The target was a stress responsive alpha-beta barrel domain-containing protein from Bacillota, possibly a single domain of it, with this sequence: MIKHIVAWNFKEEISQEENCNNAKKVKEELEGLKAKIKEIRTIEVIIEPLKSGSFDVVLVSEFDSVETLQAYQIHEEHLRVSSFVGSVLRNRKCIDYEI

The starting design was a 63-residue minibinder: GSGMSNKEILIEMMRELKEKFIGKFPDEFYDKMILMVDVDSMSREILYKLGRNIYRFMKRNAQ

The predicted pose of the binder on its target:
């Protein structure tokens, strides 16, 4: 089992209201990949994390293996969603670990 | 040089794609693609499949 955790911050030049709307769309698009990419075991996006943390949007996902994680990462639907995510968020950090 | 890393190969692919799709995608798109995936853990075969999938995505979404 592979846990794939990705975190981002809002862009400084985007208004708070627009960032809120973008976060909702990021959550919808990323979680919607569950129905489109068979390799995803679980996927959840947290758009209102506790203020004690350093990040504004967090993806928490799980895959059966490194191979299924890689199949997800190169999938055309993931590329589409990642292009949108990268246009509205910044400071991407990633943690992958085996459970 | 001899033995380019997967990361170096991806950077070259993105440079070529940026030239082919001049003005169609913002600079941030290319930077994010390079950072999105840990390509150094991939086989060379999977890396080239990623490149083909990026090209196909860009062809479909060019403005």
């Amino acid at each position: 089992m592979i846990k794939h955790i990705v975190a981002w911050n809002f862009k400084e030049e985007i208004s708070q209201e627009e960032n809120c709307n973008n976060a909702k769309k990021v959550k919808e698009e990323l979680e919607g990949l569950k129905a489109k990419i068979k390799e995803i075991r679980t996927i959840e996006v947290i758009i209102e994390p506790l203020k004690s943390g350093s990040f504004d949007v967090v993806l928490v996902s799980e895959f059966d293996s490194v191979e299924t994680l890689q199949a997800y990462q190169i999938h055309e639907e993931h590329l589409r969603v990642s292009s949108f995510v990268g246009s509205v968020l910044r400071n991407r950090k990633c943690i992958d670990y085996e459970i | 040089g001899s033995g380019m890393s997967n990361k170096e190969i991806l950077i070259e692919m993105m440079r070529e794609l940026k030239e082919k799709f001049i003005g169609k995608f913002p600079d941030e798109f290319y930077d994010k693609m390079i950072l999105m995936v840990d390509v150094d853990s991939m086989s060379r075969e999977i890396l080239y499949k990623l490149g083909r999938n990026i090209y196909r995505f860009m062809k479909r979404n060019a403005q």

The site lay mostly along the target's helical stretch from Q70 to S87, where the hydrophobic I74 and L79 sat among polar and charged neighbors. It also took in strand residues such as W8 and loop residues such as K11 and R92. The binder met this surface with its second helix, its third helix and the loop between them. All structures and effects on binding described here were computed, not measured. Each design was built on, and compared with, the best one so far, called the template.

The first design made two substitutions in helix 3, I54L and R60A. I54 had rested against target L79, and R60 had formed a salt bridge with target E76. The pair was expected to enhance affinity, and both entered the template. L54 kept the L79 contact and binder L50 now reached it too, while A60 made no lasting contact. Better packing may have outweighed the lost bridge, though neither substitution was tested alone.

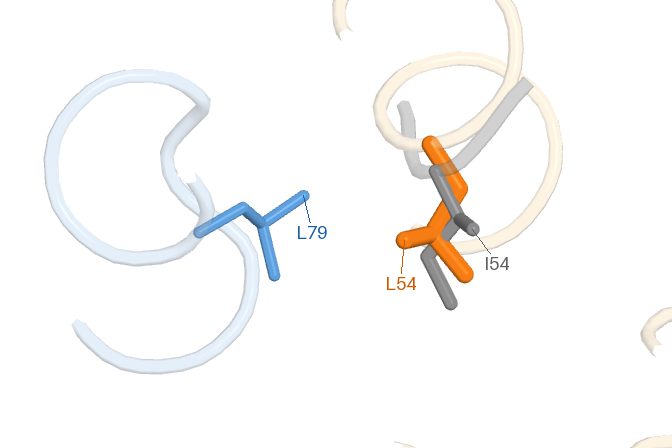
I54L beside target L79, with the old side chain in gray, the new one in orange and the target in blue. Here and below, any dashes link polar atoms that lie close in one sampled model; only those that persist from model to model count as bonds in the text.

Next came M36Y in helix 2, where the methionine had touched target H78, S82 and R92 and hydrogen-bonded to R92 through its own backbone. Affinity was predicted to rise, so Y36 was carried forward. The tyrosine lay against R92 and bonded to that residue's backbone, suggesting that this position benefited from a side chain able to form a hydrogen bond.

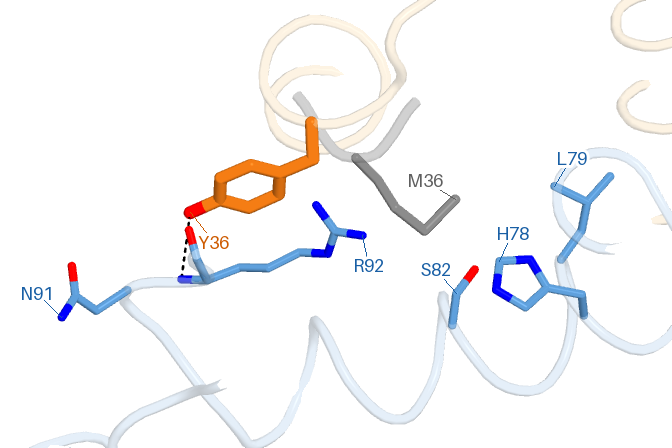
M36Y among target H78, L79, S82, N91 and R92.

Y36Q, S41P and N53R were then combined. Y36 had engaged target R92, S41 in the loop had hydrogen-bonded to target Q70, and N53 in helix 3 had bonded to the target backbone at I74 while touching E76. Together they were expected to reduce affinity sharply, and the binder could not be placed reliably. Proline lacks serine's hydroxyl and backbone NH, and arginine is much longer than asparagine, but this design could not apportion the blame.

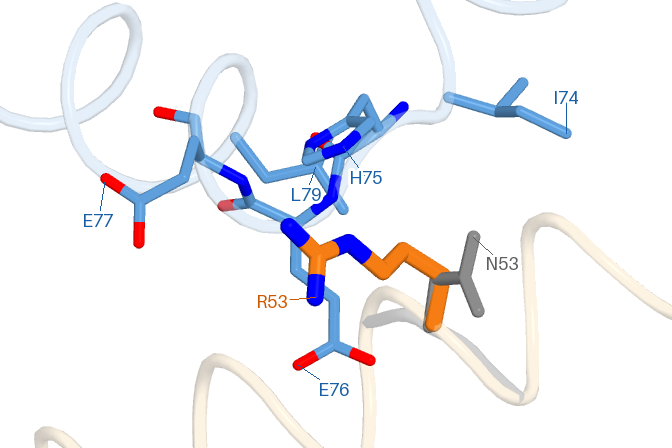
N53R, laid onto the template's pose, with target I74, H75, E76, E77 and L79.

Another design paired K32N with Y36Q in helix 2. K32 had bonded to the target backbone at G86 and L89, close to the like charge of target K11, while Y36 had leaned on R92. Expected affinity was essentially unchanged, and the template stood. N32 kept a bond to G86, Q36 hydrogen-bonded to target W8 and touched S82 and G86, and binder M33 settled against L79, S82 and S83. These gains were perhaps offset as binder E28 lost its salt bridge to K11 and binder F57 left L79.

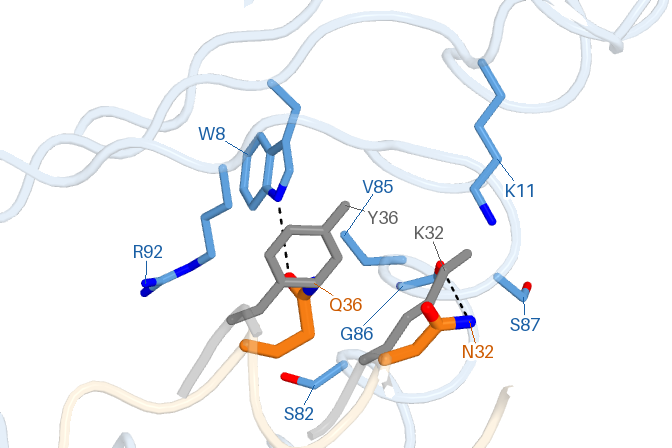
K32N and Y36Q, with the old binder laid onto the new pose, near target W8, K11, S82, G86 and R92.

K32N and Y36Q were also tried with N53R, replacing residues that had bonded to the target backbone around G86, R92 and I74, respectively. A large reduction in affinity was predicted. N32 and Q36 behaved as before, but R53 only lay against I74 and E76, without asparagine's hydrogen bond. As the sole difference from the preceding design, N53R was the likely cause, and new links from binder D38 to target Q73 and R92 did not compensate.

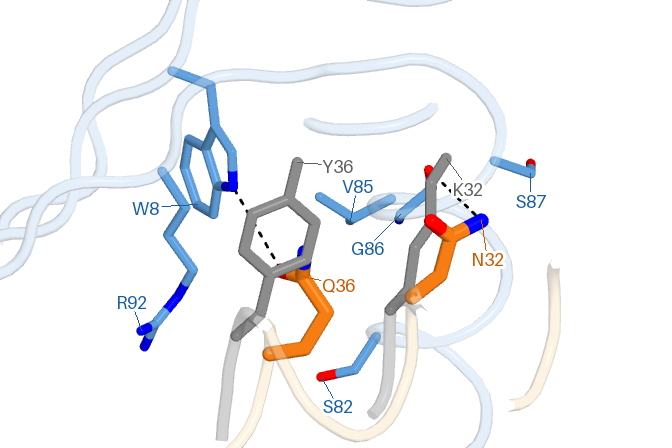
K32N and Y36Q, with the old binder superposed on the new pose, beside target W8, S82, V85, G86, S87 and R92.

E28K reversed the charge of the helix 2 glutamate that had paired with target K11. This was expected to reduce affinity greatly, and no dependable binding pose emerged. An attraction had probably become a repulsion, in a region where binder K32 already put positive charge near K11.

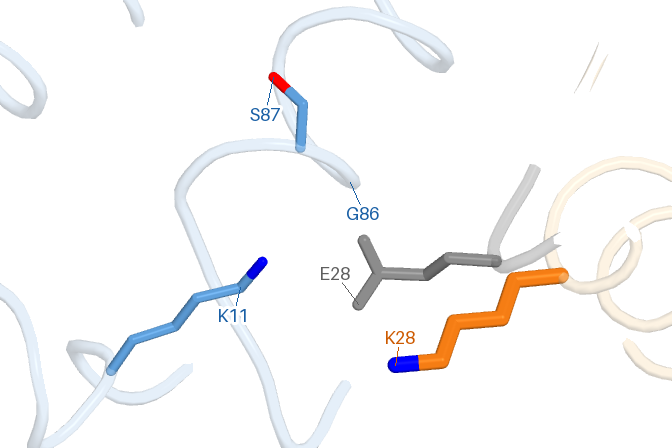
E28K with target K11, G86 and S87.

In helix 3, F57T replaced a ring that had covered target L79, R80 and S83. Predicted affinity fell steeply, and the binder's position became uncertain. A short, branched threonine presumably could not span the stretch of helix that phenylalanine had covered.

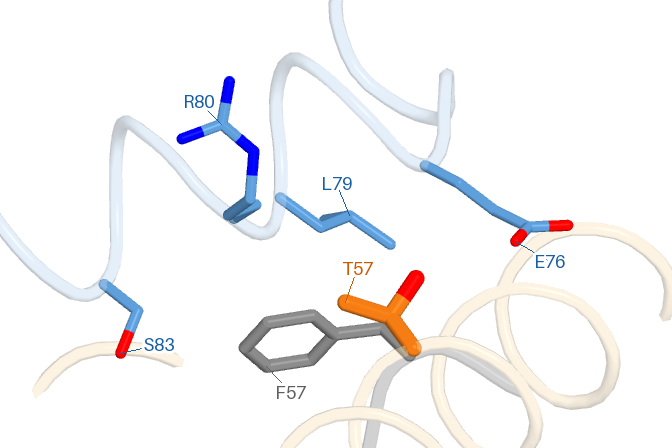
F57T, laid onto the template's pose, facing target E76, L79, R80 and S83.

N53R was then made alone, at the asparagine that had bonded to the backbone of target I74 and touched E76. It was expected to reduce affinity severely and gave no trustworthy pose. This agreed with both combinations containing it: a short amide seemed to fit against the target backbone in a way that a long arginine could not.

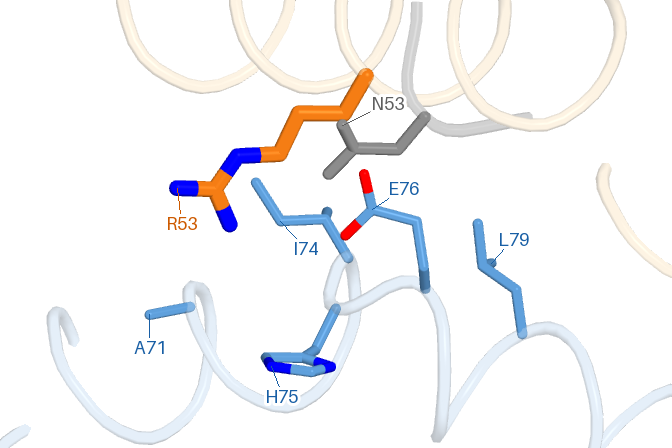
N53R near target A71, I74, H75, E76 and L79.

F29Y and S41Y introduced tyrosines where F29, in helix 2, had touched target S83 and S41 had bonded to target Q70. The expected result was a major loss of affinity. With no reliable model of the complex, either the added hydroxyl at 29 or the bulk at 41 could have been responsible.

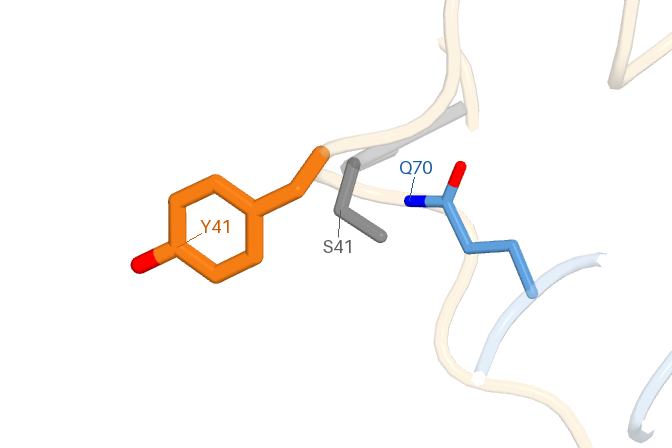
S41Y beside target Q70.

S41V changed only the loop serine, which had held target Q70 through both backbone and side chain. The substitution was expected to reduce affinity. Valine kept the backbone bond but had no hydroxyl for the other, and binder F57 lost touch with target S83. The serine's side-chain bond therefore appeared to be worth keeping.

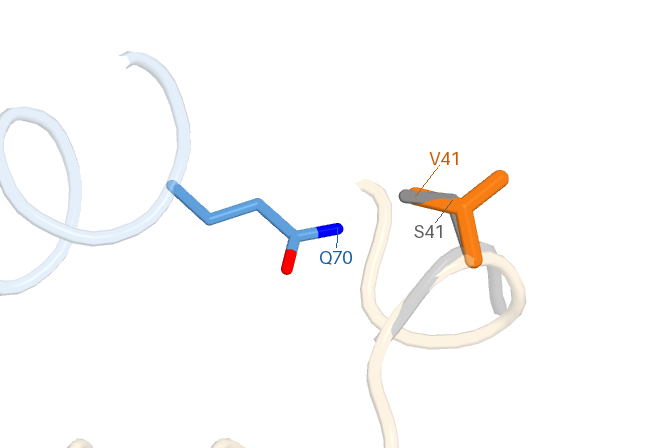
S41V beside target Q70.

With E28W, a large aromatic residue replaced the salt-bridge partner of target K11. Affinity was predicted to drop substantially. The tryptophan lay against target S83 and G86, but the bridge was gone, as were binder K32's bonds to the backbone of G86 and L89. The new packing apparently could not repay the polar contacts it cost.

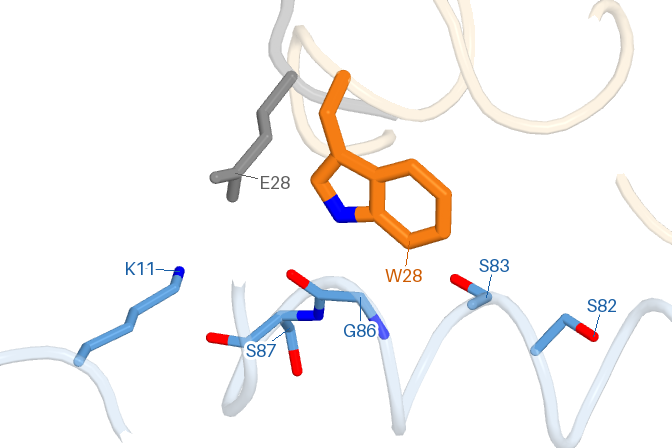
E28W with target K11, S82, S83, G86 and S87.

L54Y and F57Q altered two helix 3 residues that had shared target L79, with F57 also reaching R80 and S83. They were expected to reduce affinity markedly, and the binder had no well-defined placement. Crowding at 54, loss of the ring at 57, or both could have spoiled the hydrophobic patch.

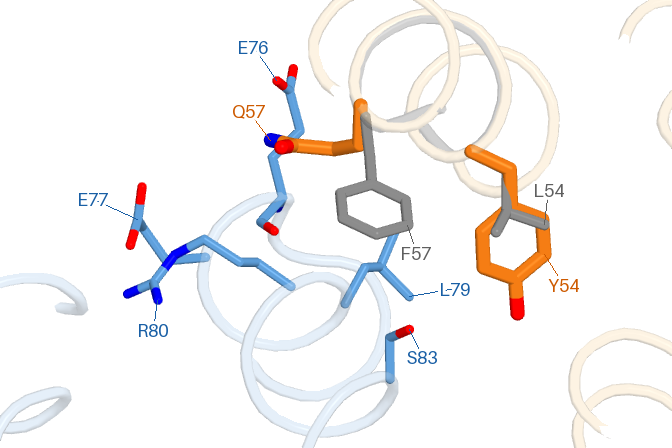
L54Y and F57Q, laid onto the template's pose, with target E76, E77, L79, R80 and S83.

Another design carried S41L, L50W and R56H. S41 had bonded to target Q70, while in helix 3, L50 had touched target I74 and L79 and R56 had formed a salt bridge with E76. Much weaker binding was predicted, without a credible pose. The missing hydroxyl, the bulky indole and the mostly neutral histidine were all plausible causes that could not be separated.

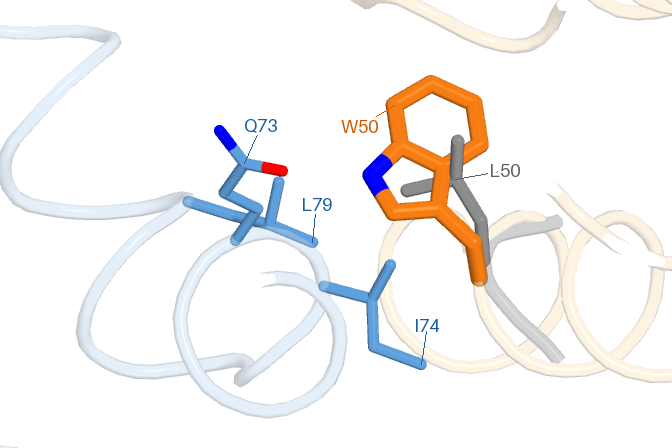
L50W, laid onto the template's pose, near target Q73, I74 and L79.

L50Y and L54D replaced both leucines that had met target L79, L50 having touched I74 as well. This pair was expected to reduce affinity strongly, and the arrangement of the complex was left unresolved. Burying a carboxylate against leucine is costly and tyrosine may have been too large, though their separate effects were unknown.

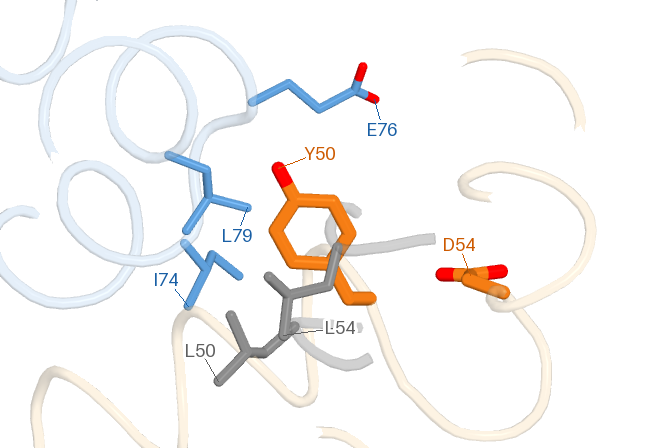
L50Y and L54D, laid onto the template's pose, with target I74, E76 and L79.

K32N, L35E and Y36Q were made together in helix 2. K32 had bonded to target G86 and L89, and Y36 to R92, whereas L35 had made no persistent target contact. The combination was expected to enhance affinity and became the template.

The binder shifted, and E35 lay along R92, each residue hydrogen-bonding to the other's backbone. N32 bonded to G86, Q36 reached W8, and binder M33 packed against the target helix, while E28 again lost K11 and F57 lost L79. Because K32N with Y36Q had been neutral, L35E appeared to supply the gain in this background, probably by securing the target loop at R92.

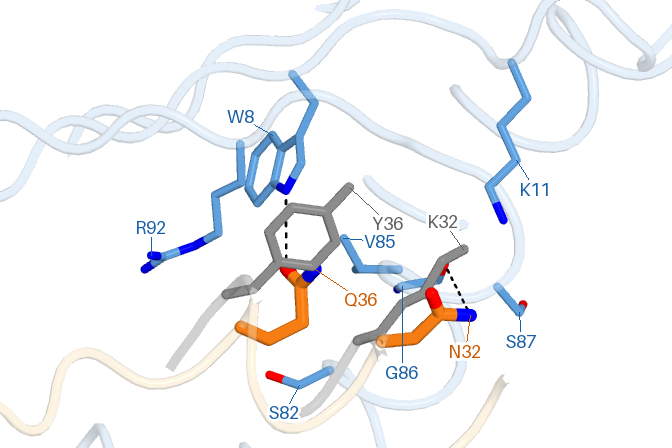
K32N and Y36Q, with the old binder laid onto the new pose, among target W8, K11, S82, G86 and R92.

E35R then reversed the charge of the glutamate lying along target R92. A reduction in affinity was expected. R35 kept the bond made by its own backbone but lost the side-chain bond and the packing, and binder M33 slipped off target S82. Arginine is a donor where glutamate is an acceptor, and its charge probably suited R92 poorly.

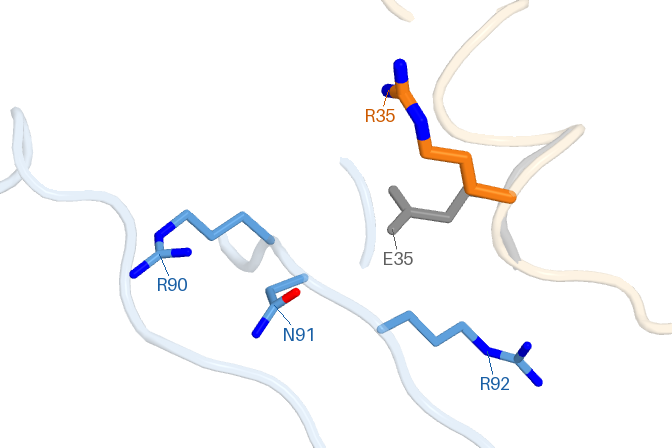
E35R beside target R90, N91 and R92.

N32T, S41V and I46V changed residues that had bonded to target G86, bonded to Q70 and, from helix 3, touched I74, respectively. The set was expected to reduce affinity by a wide margin. T32 and V46 kept their packing, but the side-chain hydrogen bonds at 32 and 41 disappeared and binder E35 let go of R92, although E28 regained K11. The lost polar contacts were the likely cause, with S41V having already been unfavorable alone on the previous template.

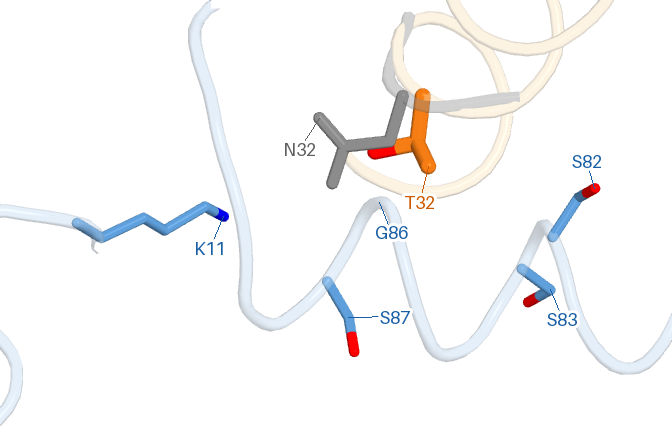
N32T with target K11, S82, S83, G86 and S87.

The best design overall carried K32N, L35E, M36Q, I54L and R60A relative to the start, and was predicted to bind far more strongly, with a confidently modelled interface: GSGMSNKEILIEMMRELKEKFIGKFPDEFYDNMIEQVDVDSMSREILYKLGRNLYRFMKANAQ

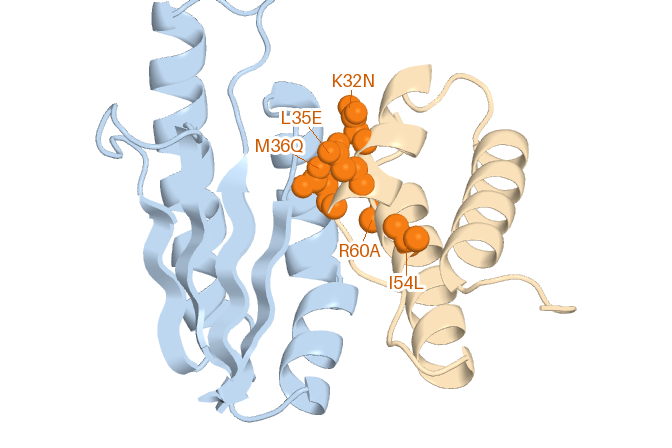
The final complex, with the target in pale blue, the binder in pale orange and side chains that differ from the start as orange spheres.

Against this target, the predictions favored a hydrophobic center ringed by well-fitted hydrogen bonds. Binder M42, I46 and L50 covered target I74; M33, L50 and L54 surrounded L79; and F29 and F57 met S83, with F57 also reaching R80. Around that center, they favored serine at 41 for target Q70, asparagine at 53 for the I74 backbone, and N32, E35 and Q36 as a set for G86, R92 and W8. Binder D38 and R56 formed salt bridges with R92 and E76, though neither was tested alone.

The predictions disfavored arginine at 35 or 53, valine at 41, loss of the ring at 57, and lysine or tryptophan at 28, even though the best design did without the K11 bridge. Large aromatic residues at 50 or 54 and a charge at 54 also looked best avoided, although that evidence came only from combined substitutions.